Side-chain requirements of a minibinder against ribosomal protein bL25

A surface that mixes small hydrophobic side chains with charged ones poses a chemical problem: a binder must cover the nonpolar patches while compensating any polar groups it removes from water. The site studied here, on large ribosomal subunit protein bL25 from Chloroflexota, was of this kind, with valine, isoleucine and alanine lying among arginines and glutamates.

The target sequence was: MSERIVIEAEPREIIGKQTSRLRREGWIPGVIYGRETPKTVQMEQRALRRALRVVGTAHLADLSVGGATHTVLVREIQQHATRGDIIHVDFMEVDMKSKLRASAAIVGTGEAPPEADGLGVATILLREVEIECLPEDLVAEIEFDLGLIATPEDVVYVRDLVAPKGVEILADPDTVVASFEYTTIEETEEEEGFIEGEESAEDVEVISRGKKEEEDF

The starting binder, 70 residues with three helices, was: GGYYYYDETQYIIRKFSKKELKELLKEIRKEGKEFLKEEGITLNIDRMSKFETLNFMYNNLRDYYEEVRQ

Here is the predicted structure of the unmutated complex.
Amino acid sequence: MSERIVIEAEPREIIGKQTSRLRREGWIPGVIYGRETPKTVQMEQRALRRALRVVGTAHLADLSVGGATHTVLVREIQQHATRGDIIHVDFMEVDMKSKLRASAAIVGTGEAPPEADGLGVATILLREVEIECLPEDLVAEIEFDLGLIATPEDVVYVRDLVAPKGVEILADPDTVVASFEYTTIEETEEEEGFIEGEESAEDVEVISRGKKEEEDF
Amino acid sequence: GGYYYYDETQYIIRKFSKKELKELLKEIRKEGKEFLKEEGITLNIDRMSKFETLNFMYNNLRDYYEEVRQ
Repeated sequence: MSERIVIEAEPREIIGKQTSRLRREGWIPGVIYGRETPKTVQMEQRALRRALRVVGTAHLADLSVGGATHTVLVREIQQHATRGDIIHVDFMEVDMKSKLRASAAIVGTGEAPPEADGLGVATILLREVEIECLPEDLVAEIEFDLGLIATPEDVVYVRDLVAPKGVEILADPDTVVASFEYTTIEETEEEEGFIEGEESAEDVEVISRGKKEEEDF
Repeated sequence: GGYYYYDETQYIIRKFSKKELKELLKEIRKEGKEFLKEEGITLNIDRMSKFETLNFMYNNLRDYYEEVRQ
């Protein structure tokens, strides 16, 4: 059972291009959609920022608009690219009895043996996955064991992930989640495969490539 | 953006021992409860997952944990 954070909001009359004035006055525009006609709202910037810092990616919130409460999921936060200022927030109103789709992070635990042996690194290539579940079953992340990458050739696919109870993963089962990457440049640098004492000198720069004759690379 | 700290959270989950992570999460929850009380926010931090708890730390307690950890 999860407690929901309360976000205070007001109905908003200012729309469209005029919303920059709201932001200068310390208000952030947003919208509630998904169950009823979309409602435009505004929220005090400082209070909204505090709430978004704690709401997480999988937490429902209660949005209080003029005394009326809406159970919502924060669907999108639009932020300024460099300063991070919040520009706009989309809230999706949820029905606690209906399944919804959301994103969950993919998090690796443990250690891949080839990585422990110093051969390279295990890399998580898919950081998020779409899930479908009832709101009460929302999770922020799906964990998997990096020990599944027992050799440099092993690959973790979406089908190898274990979804929590009530959660369905909506990605292609053959999508790669994680794999091993060698870090030694000497294996690929020859690009320069040569014997010591032999010669790097002449192939100065050249550089160099599958059958790579002048490959350098 | 500032609300989703995947790389930082993934690093801690991979690099900390099971014991170290358990102790860190305990401290984050302790400090997080005080933070939430001071801010007047009702949220049950004890129900957060590992990922959520670490992300909460980076959003709300970052200066504390950077000093404590290093």

All structures were computed, and each statement about binding was a prediction drawn from a modelled interface, not a measurement. In each trial, a script applied edits to the incumbent, the best design so far. Edited residues always belonged to the binder, and their contact partners to the target.

1. Tyr4Phe + Tyr6Gln + Phe51Tyr altered three aromatic residues. Tyr4 only grazed the target, Tyr6 in helix 1 lay against Ala105 and Arg127 and hydrogen-bonded to the Ile106 backbone, and Phe51 in helix 3 covered Ala105, Val107 and Glu141. The variant was predicted to be strongly affinity-lowering. No reliable pose emerged, perhaps because the aromatic cover over target Ala105 was disrupted.

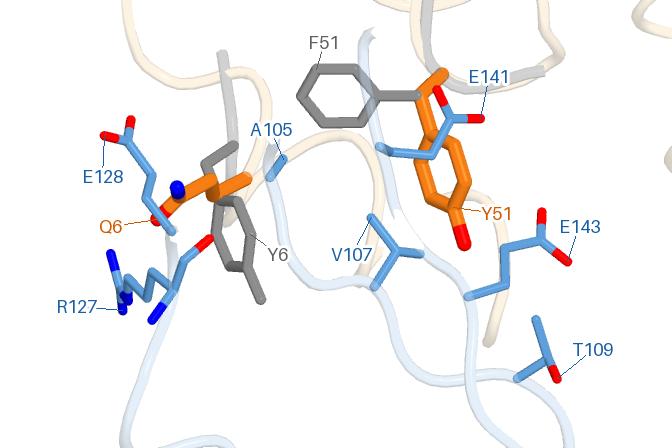
Phe51Tyr and Tyr6Gln overlaid on the incumbent's pose, with old side chains gray, new ones orange, and target residues, including Ala105, Val107 and Arg127, blue. Throughout, dashed lines are the polar contacts of just the one model drawn; a bond that most other predictions lack is treated as absent in the text.

2. Asp7Glu + Glu39Leu changed two acids, in helices 1 and 2, that formed salt bridges with target Arg127 and Arg50, respectively. Of the two designs, the incumbent was by far the better predicted binder. The variant could not be placed with confidence. Leucine cannot pair with arginine's charge, which may have contributed.

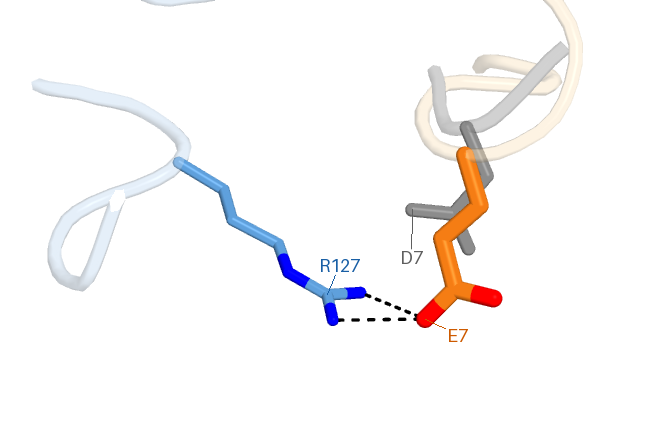
Asp7Glu beside target Arg127.

3. Tyr4Ser + Asn60Tyr replaced a loop residue that brushed target Ala105, Arg127 and Glu128, and a helix 3 amide hydrogen-bonded to the Arg53 backbone. Modelled binding was much weaker than the incumbent's. The pose was uncertain, but a bulky ring plausibly could not reproduce asparagine's close approach to the backbone.

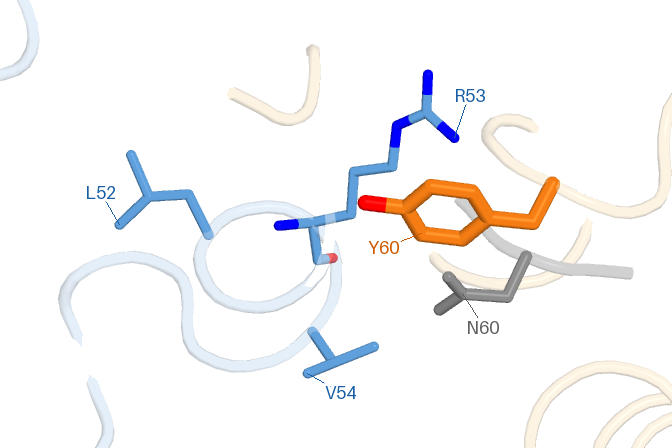
Asn60Tyr with target Leu52, Arg53 and Val54.

4. Ile13Ser + Met48Leu edited a helix 1 residue resting on target Val107 and Thr109 and a loop residue touching His59. Affinity was estimated to be far lower than the incumbent's. No dependable complex was obtained. Serine, being small and polar, probably offered the target strand too little nonpolar surface.

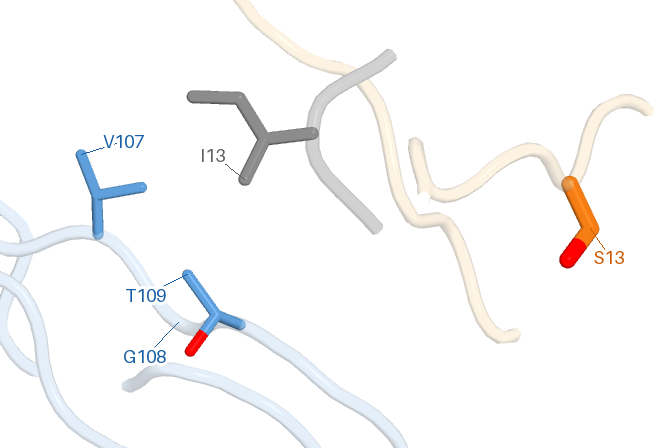
Ile13Ser overlaid on the incumbent's pose, with target Val107, Gly108 and Thr109.

5. Asp7Tyr + Glu20Lys + Lys50Leu removed the salt bridges from Asp7 to target Arg127 and from Lys50, in helix 3, to Glu143. Glu20 in helix 2 had no persistent partner. The variant was predicted to be affinity-enhancing and became the incumbent. Tyr7 lay against Arg127, Leu50 only skimmed the target, and Lys20 remained unengaged. Target Gln79 lost contact with binder Tyr3 but gained a hydrogen bond to the binder's Gly2 backbone. A ring against arginine may have been worth more than a salt bridge competing with water, although no edit was isolated.

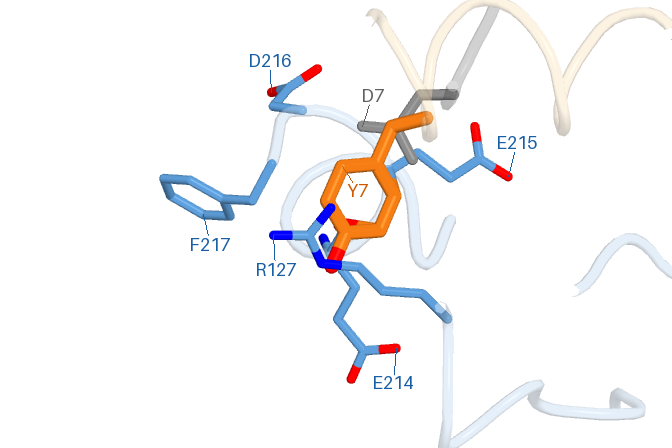
Asp7Tyr with target Arg127 and Glu214 to Phe217.

6. Tyr3Leu + Leu50Arg replaced the loop ring lying on target Leu52, Arg53 and Ile77, together with the lightly engaged leucine. The better predicted binder was the incumbent, by a wide margin. Leu3 now met target Gly56, Thr57 and Ile77, and Arg50 formed a salt bridge with Glu143. Binder Phe51 gained contact with Ala140, but its backbone hydrogen bond was lost, as were that of Gly2 and the Met48 contact with His59. The restored charge pair apparently could not offset these rearrangements.

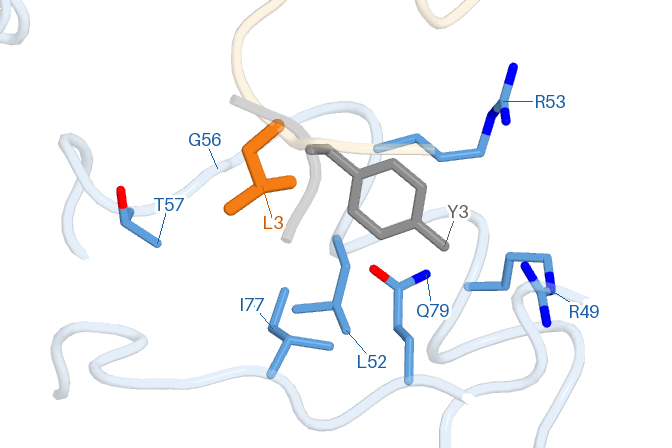
Tyr3Leu among target Leu52, Arg53, Gly56, Thr57 and Ile77.

7. Tyr7Phe + Arg14His + Ser49Leu altered the ring on target Arg127, a helix 1 arginine, and a loop serine hydrogen-bonded to Glu141. Arg14 had paired with Glu115, bonded to the Ala122 backbone and touched Leu146. Computed binding was far weaker than the incumbent's. No trustworthy pose resulted. Histidine lacks arginine's reach and leucine lacks a hydroxyl, so several polar contacts were probably forfeited.

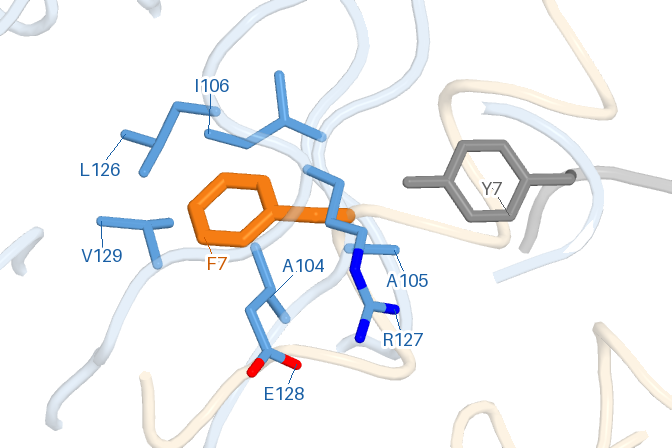
Tyr7Phe superimposed on the incumbent's pose, near target Ala105, Arg127 and Glu128.

8. Tyr6Lys + Phe51Leu removed two rings that shared target Ala105 and extended toward Arg127 and Val107, respectively. Estimated affinity fell far below the incumbent's. The binding geometry was unresolved. As in trial 1, this strand surface seemed to favor the original aromatic pair, though their contributions could not be separated.

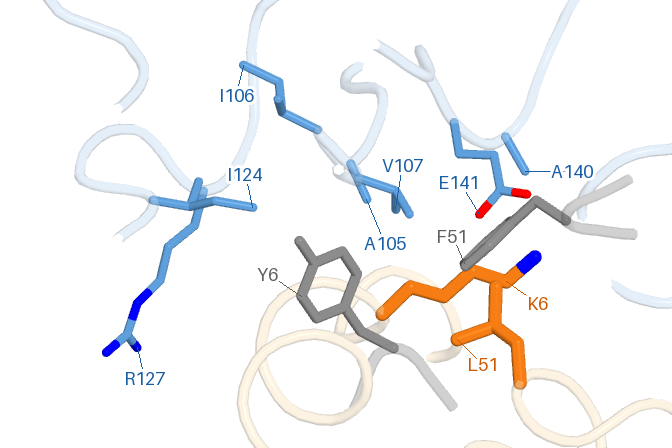
Tyr6Lys and Phe51Leu with target Ala105, Val107, Arg127 and Glu141.

9. Tyr3Asn + Tyr7Asn + Leu43Gln put amides where Tyr3 had met target Leu52, Arg53 and Ile77, Tyr7 had met Arg127, and the loop residue Leu43 had met Val54. The combination was predicted to lower affinity sharply. It yielded no convincing pose, and the polar amides were presumably poor substitutes for broad packing surfaces.

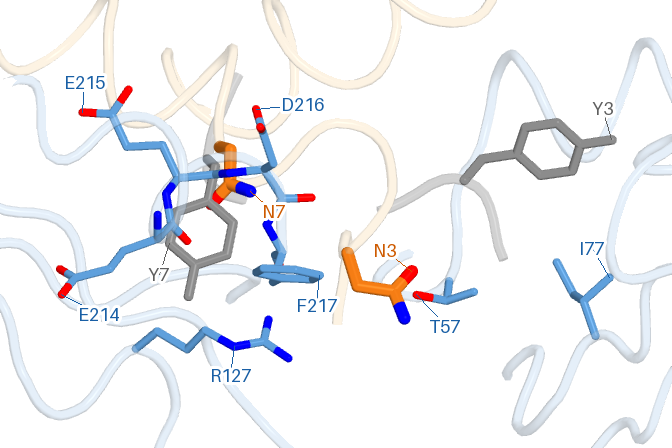
Tyr3Asn and Tyr7Asn overlaid on the incumbent's pose, with target Thr57, Ile77 and Arg127.

10. Gln10Glu + Leu50Asp + Asn60His changed the peripheral leucine and two amides bonded to the target backbone, Gln10 at Gly108 and Asn60 at Arg53. Gln10, in helix 1, also lay against Val107 and Ile124. Between variant and incumbent, the prediction heavily favored the incumbent. The variant's placement was uncertain. Glutamate may have been costly to bury, and aspartate may have been repelled by target Glu141 and Glu143.

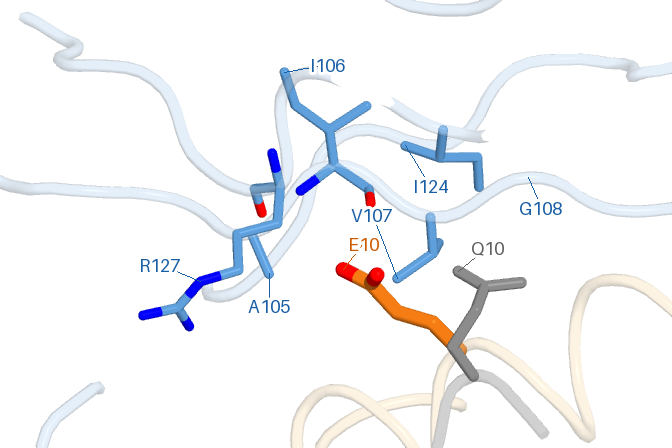
Gln10Glu set on the incumbent's pose, with target Val107, Gly108 and Ile124.

11. Gln10Tyr + Arg14Met replaced the helix 1 residues bonded to the target backbone at Gly108 and Ala122. Binding was modelled as much weaker than the incumbent's. No reliable contacts could be assigned. Methionine could not keep the salt bridge to target Glu115, and tyrosine was possibly too large for glutamine's place.

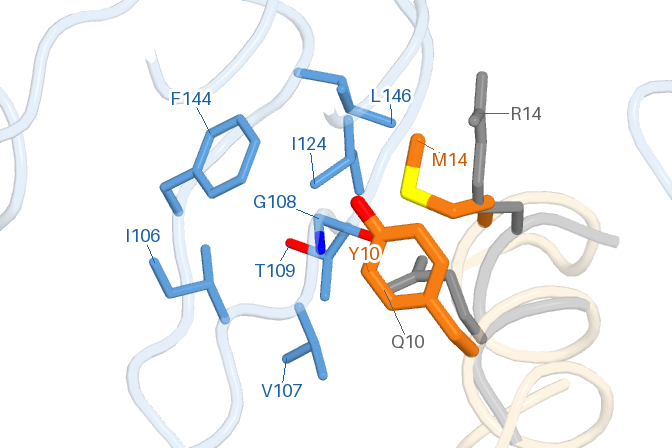
Gln10Tyr and Arg14Met overlaid on the incumbent's pose, with target Val107, Gly108, Ile124 and Leu146.

12. Ile13Glu + Lys18Tyr changed the isoleucine on target Val107 and Thr109 and a helix 2 lysine that scarcely reached Thr109. Affinity was estimated to be much lower than the incumbent's. The complex was poorly defined. Together with trial 4, this suggested that binder position 13 needed a nonpolar side chain.

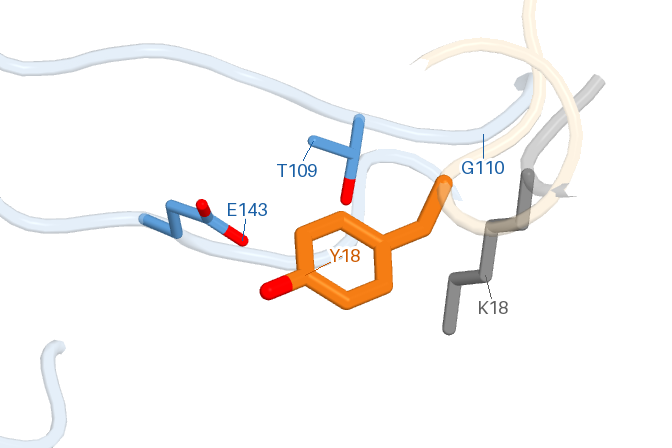
Lys18Tyr superimposed on the incumbent's pose, beside target Thr109, Gly110 and Glu143.

13. Thr42Leu + Leu50Tyr enlarged a loop residue touching target Met1 and the leucine bordering Thr109, Glu141 and Glu143. The variant was computed to be strongly affinity-lowering. It had no credible pose, and the modest earlier contacts did not explain so large a loss.

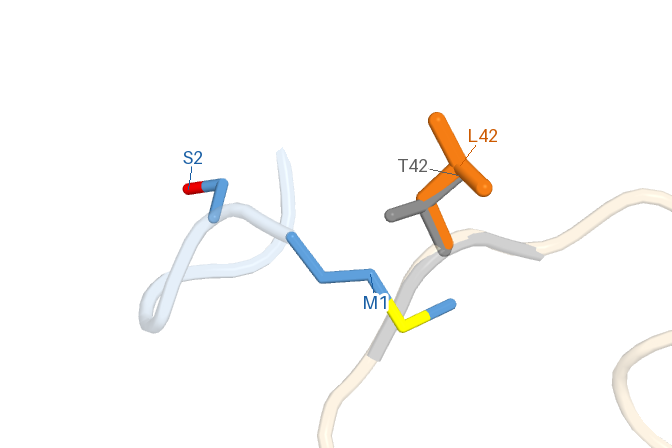
Thr42Leu set on the incumbent's pose, with target Met1 and Ser2.

14. Thr9Val + Phe35Tyr edited a helix 1 residue with no lasting target contact and a helix 2 ring that grazed Val54. Of the two designs, the variant was the better predicted binder, and it became the incumbent. Neither new side chain steadily touched the target. Binder Leu50 gained a backbone hydrogen bond to Glu141, while binder Phe56 lost contact with Val54. Direct contacts did not explain the gain, which may have reflected a change in how the helices settled.

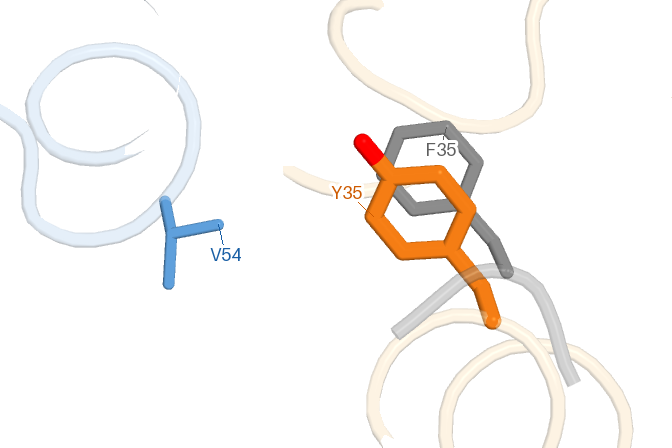
Phe35Tyr with target Val54.

15. Tyr3Gln + Arg14Ile + Leu50Asn affected widely separated contacts. Tyr3 by then hydrogen-bonded to target Arg49 and lay on Leu52, Arg53 and Ile86, Arg14 still held Glu115, Ala122 and Leu146, and the Leu50 backbone bonded to Glu141. Predicted binding was far weaker than the incumbent's. No pose was secure, and losing both the ring and the charge pair was a likely cause.

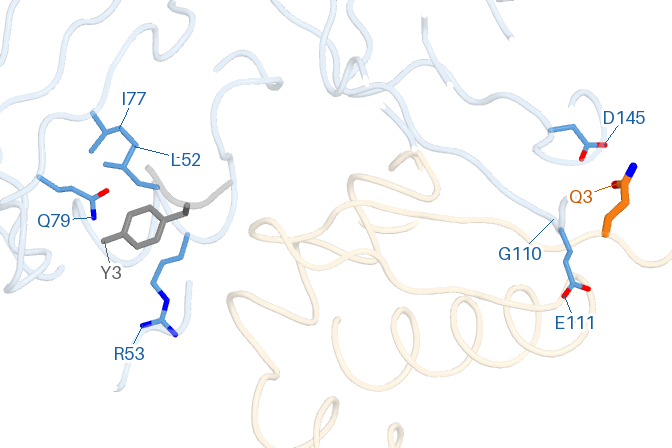
Tyr3Gln overlaid on the incumbent's pose, with target Leu52, Arg53, Ile77 and Gln79.

16. Tyr3Gln + Ile41Val + Glu52Met changed the same tyrosine, a loop isoleucine against target Ile5 and Arg50, and a helix 3 glutamate that hydrogen-bonded to His59 and touched Ala140. Affinity was estimated to be far below the incumbent's. The variant could not be positioned reliably. The missing ring may again have mattered, as may methionine's inability to replace the carboxylate.

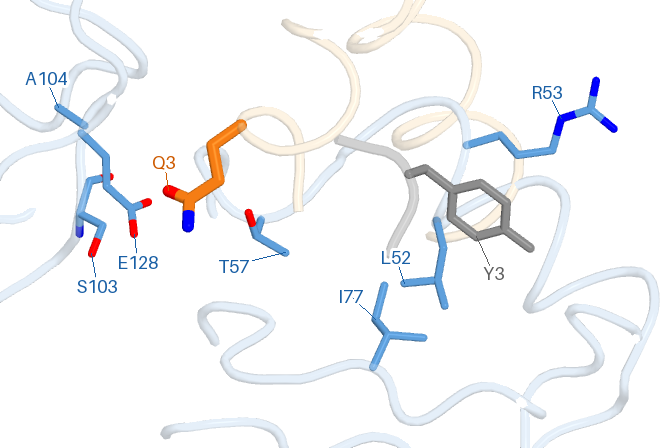
Tyr3Gln superimposed on the incumbent's pose, with target Leu52, Arg53, Thr57 and Ile77.

The best design overall came from trial 14 and carried Asp7Tyr + Thr9Val + Glu20Lys + Phe35Tyr + Lys50Leu. Its interface was modelled with confidence, and it was predicted to bind far better than the starting binder.

Its sequence was: GGYYYYYEVQYIIRKFSKKKLKELLKEIRKEGKEYLKEEGITLNIDRMSLFETLNFMYNNLRDYYEEVRQ

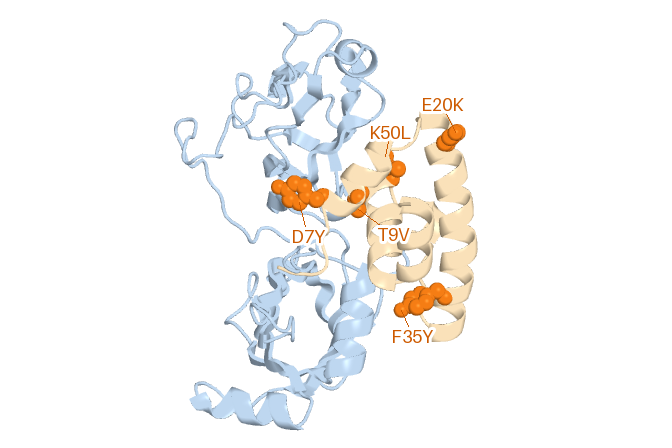
The whole final complex, with the target pale blue, the binder pale orange, and side chains that differ from the start as orange spheres.

The predictions favored a binder that covered the target's strands with aromatic and aliphatic groups: Tyr6 and Phe51 over target Ala105, Tyr7 against Arg127, and Ile13 on Val107 and Thr109. Along the target helix, they favored a tyrosine at binder position 3 against Leu52 and Arg53, with the binder's nonpolar Leu36 and Leu43 on Val54 and Ile41 beside Arg50. Polar contacts framed this packing. Binder Gln10 and Asn60 offered amides to the target backbone, binder Arg14, Lys18 and Glu39 paired with target Glu115, Asp145 and Arg50, and binder Ser49 and Glu52 hydrogen-bonded to target Glu141 and His59.

The predictions disfavored variants that removed the rings at binder positions 3 or 6, altered Phe51, made position 13 polar, or replaced Gln10, Arg14 or Asn60. Salt bridges from binder positions 7 and 50 appeared dispensable, and leucine at 50 accompanied the best results. Because every trial combined edits, these preferences remained inferences about individual positions, best supported where different substitutions pointed the same way.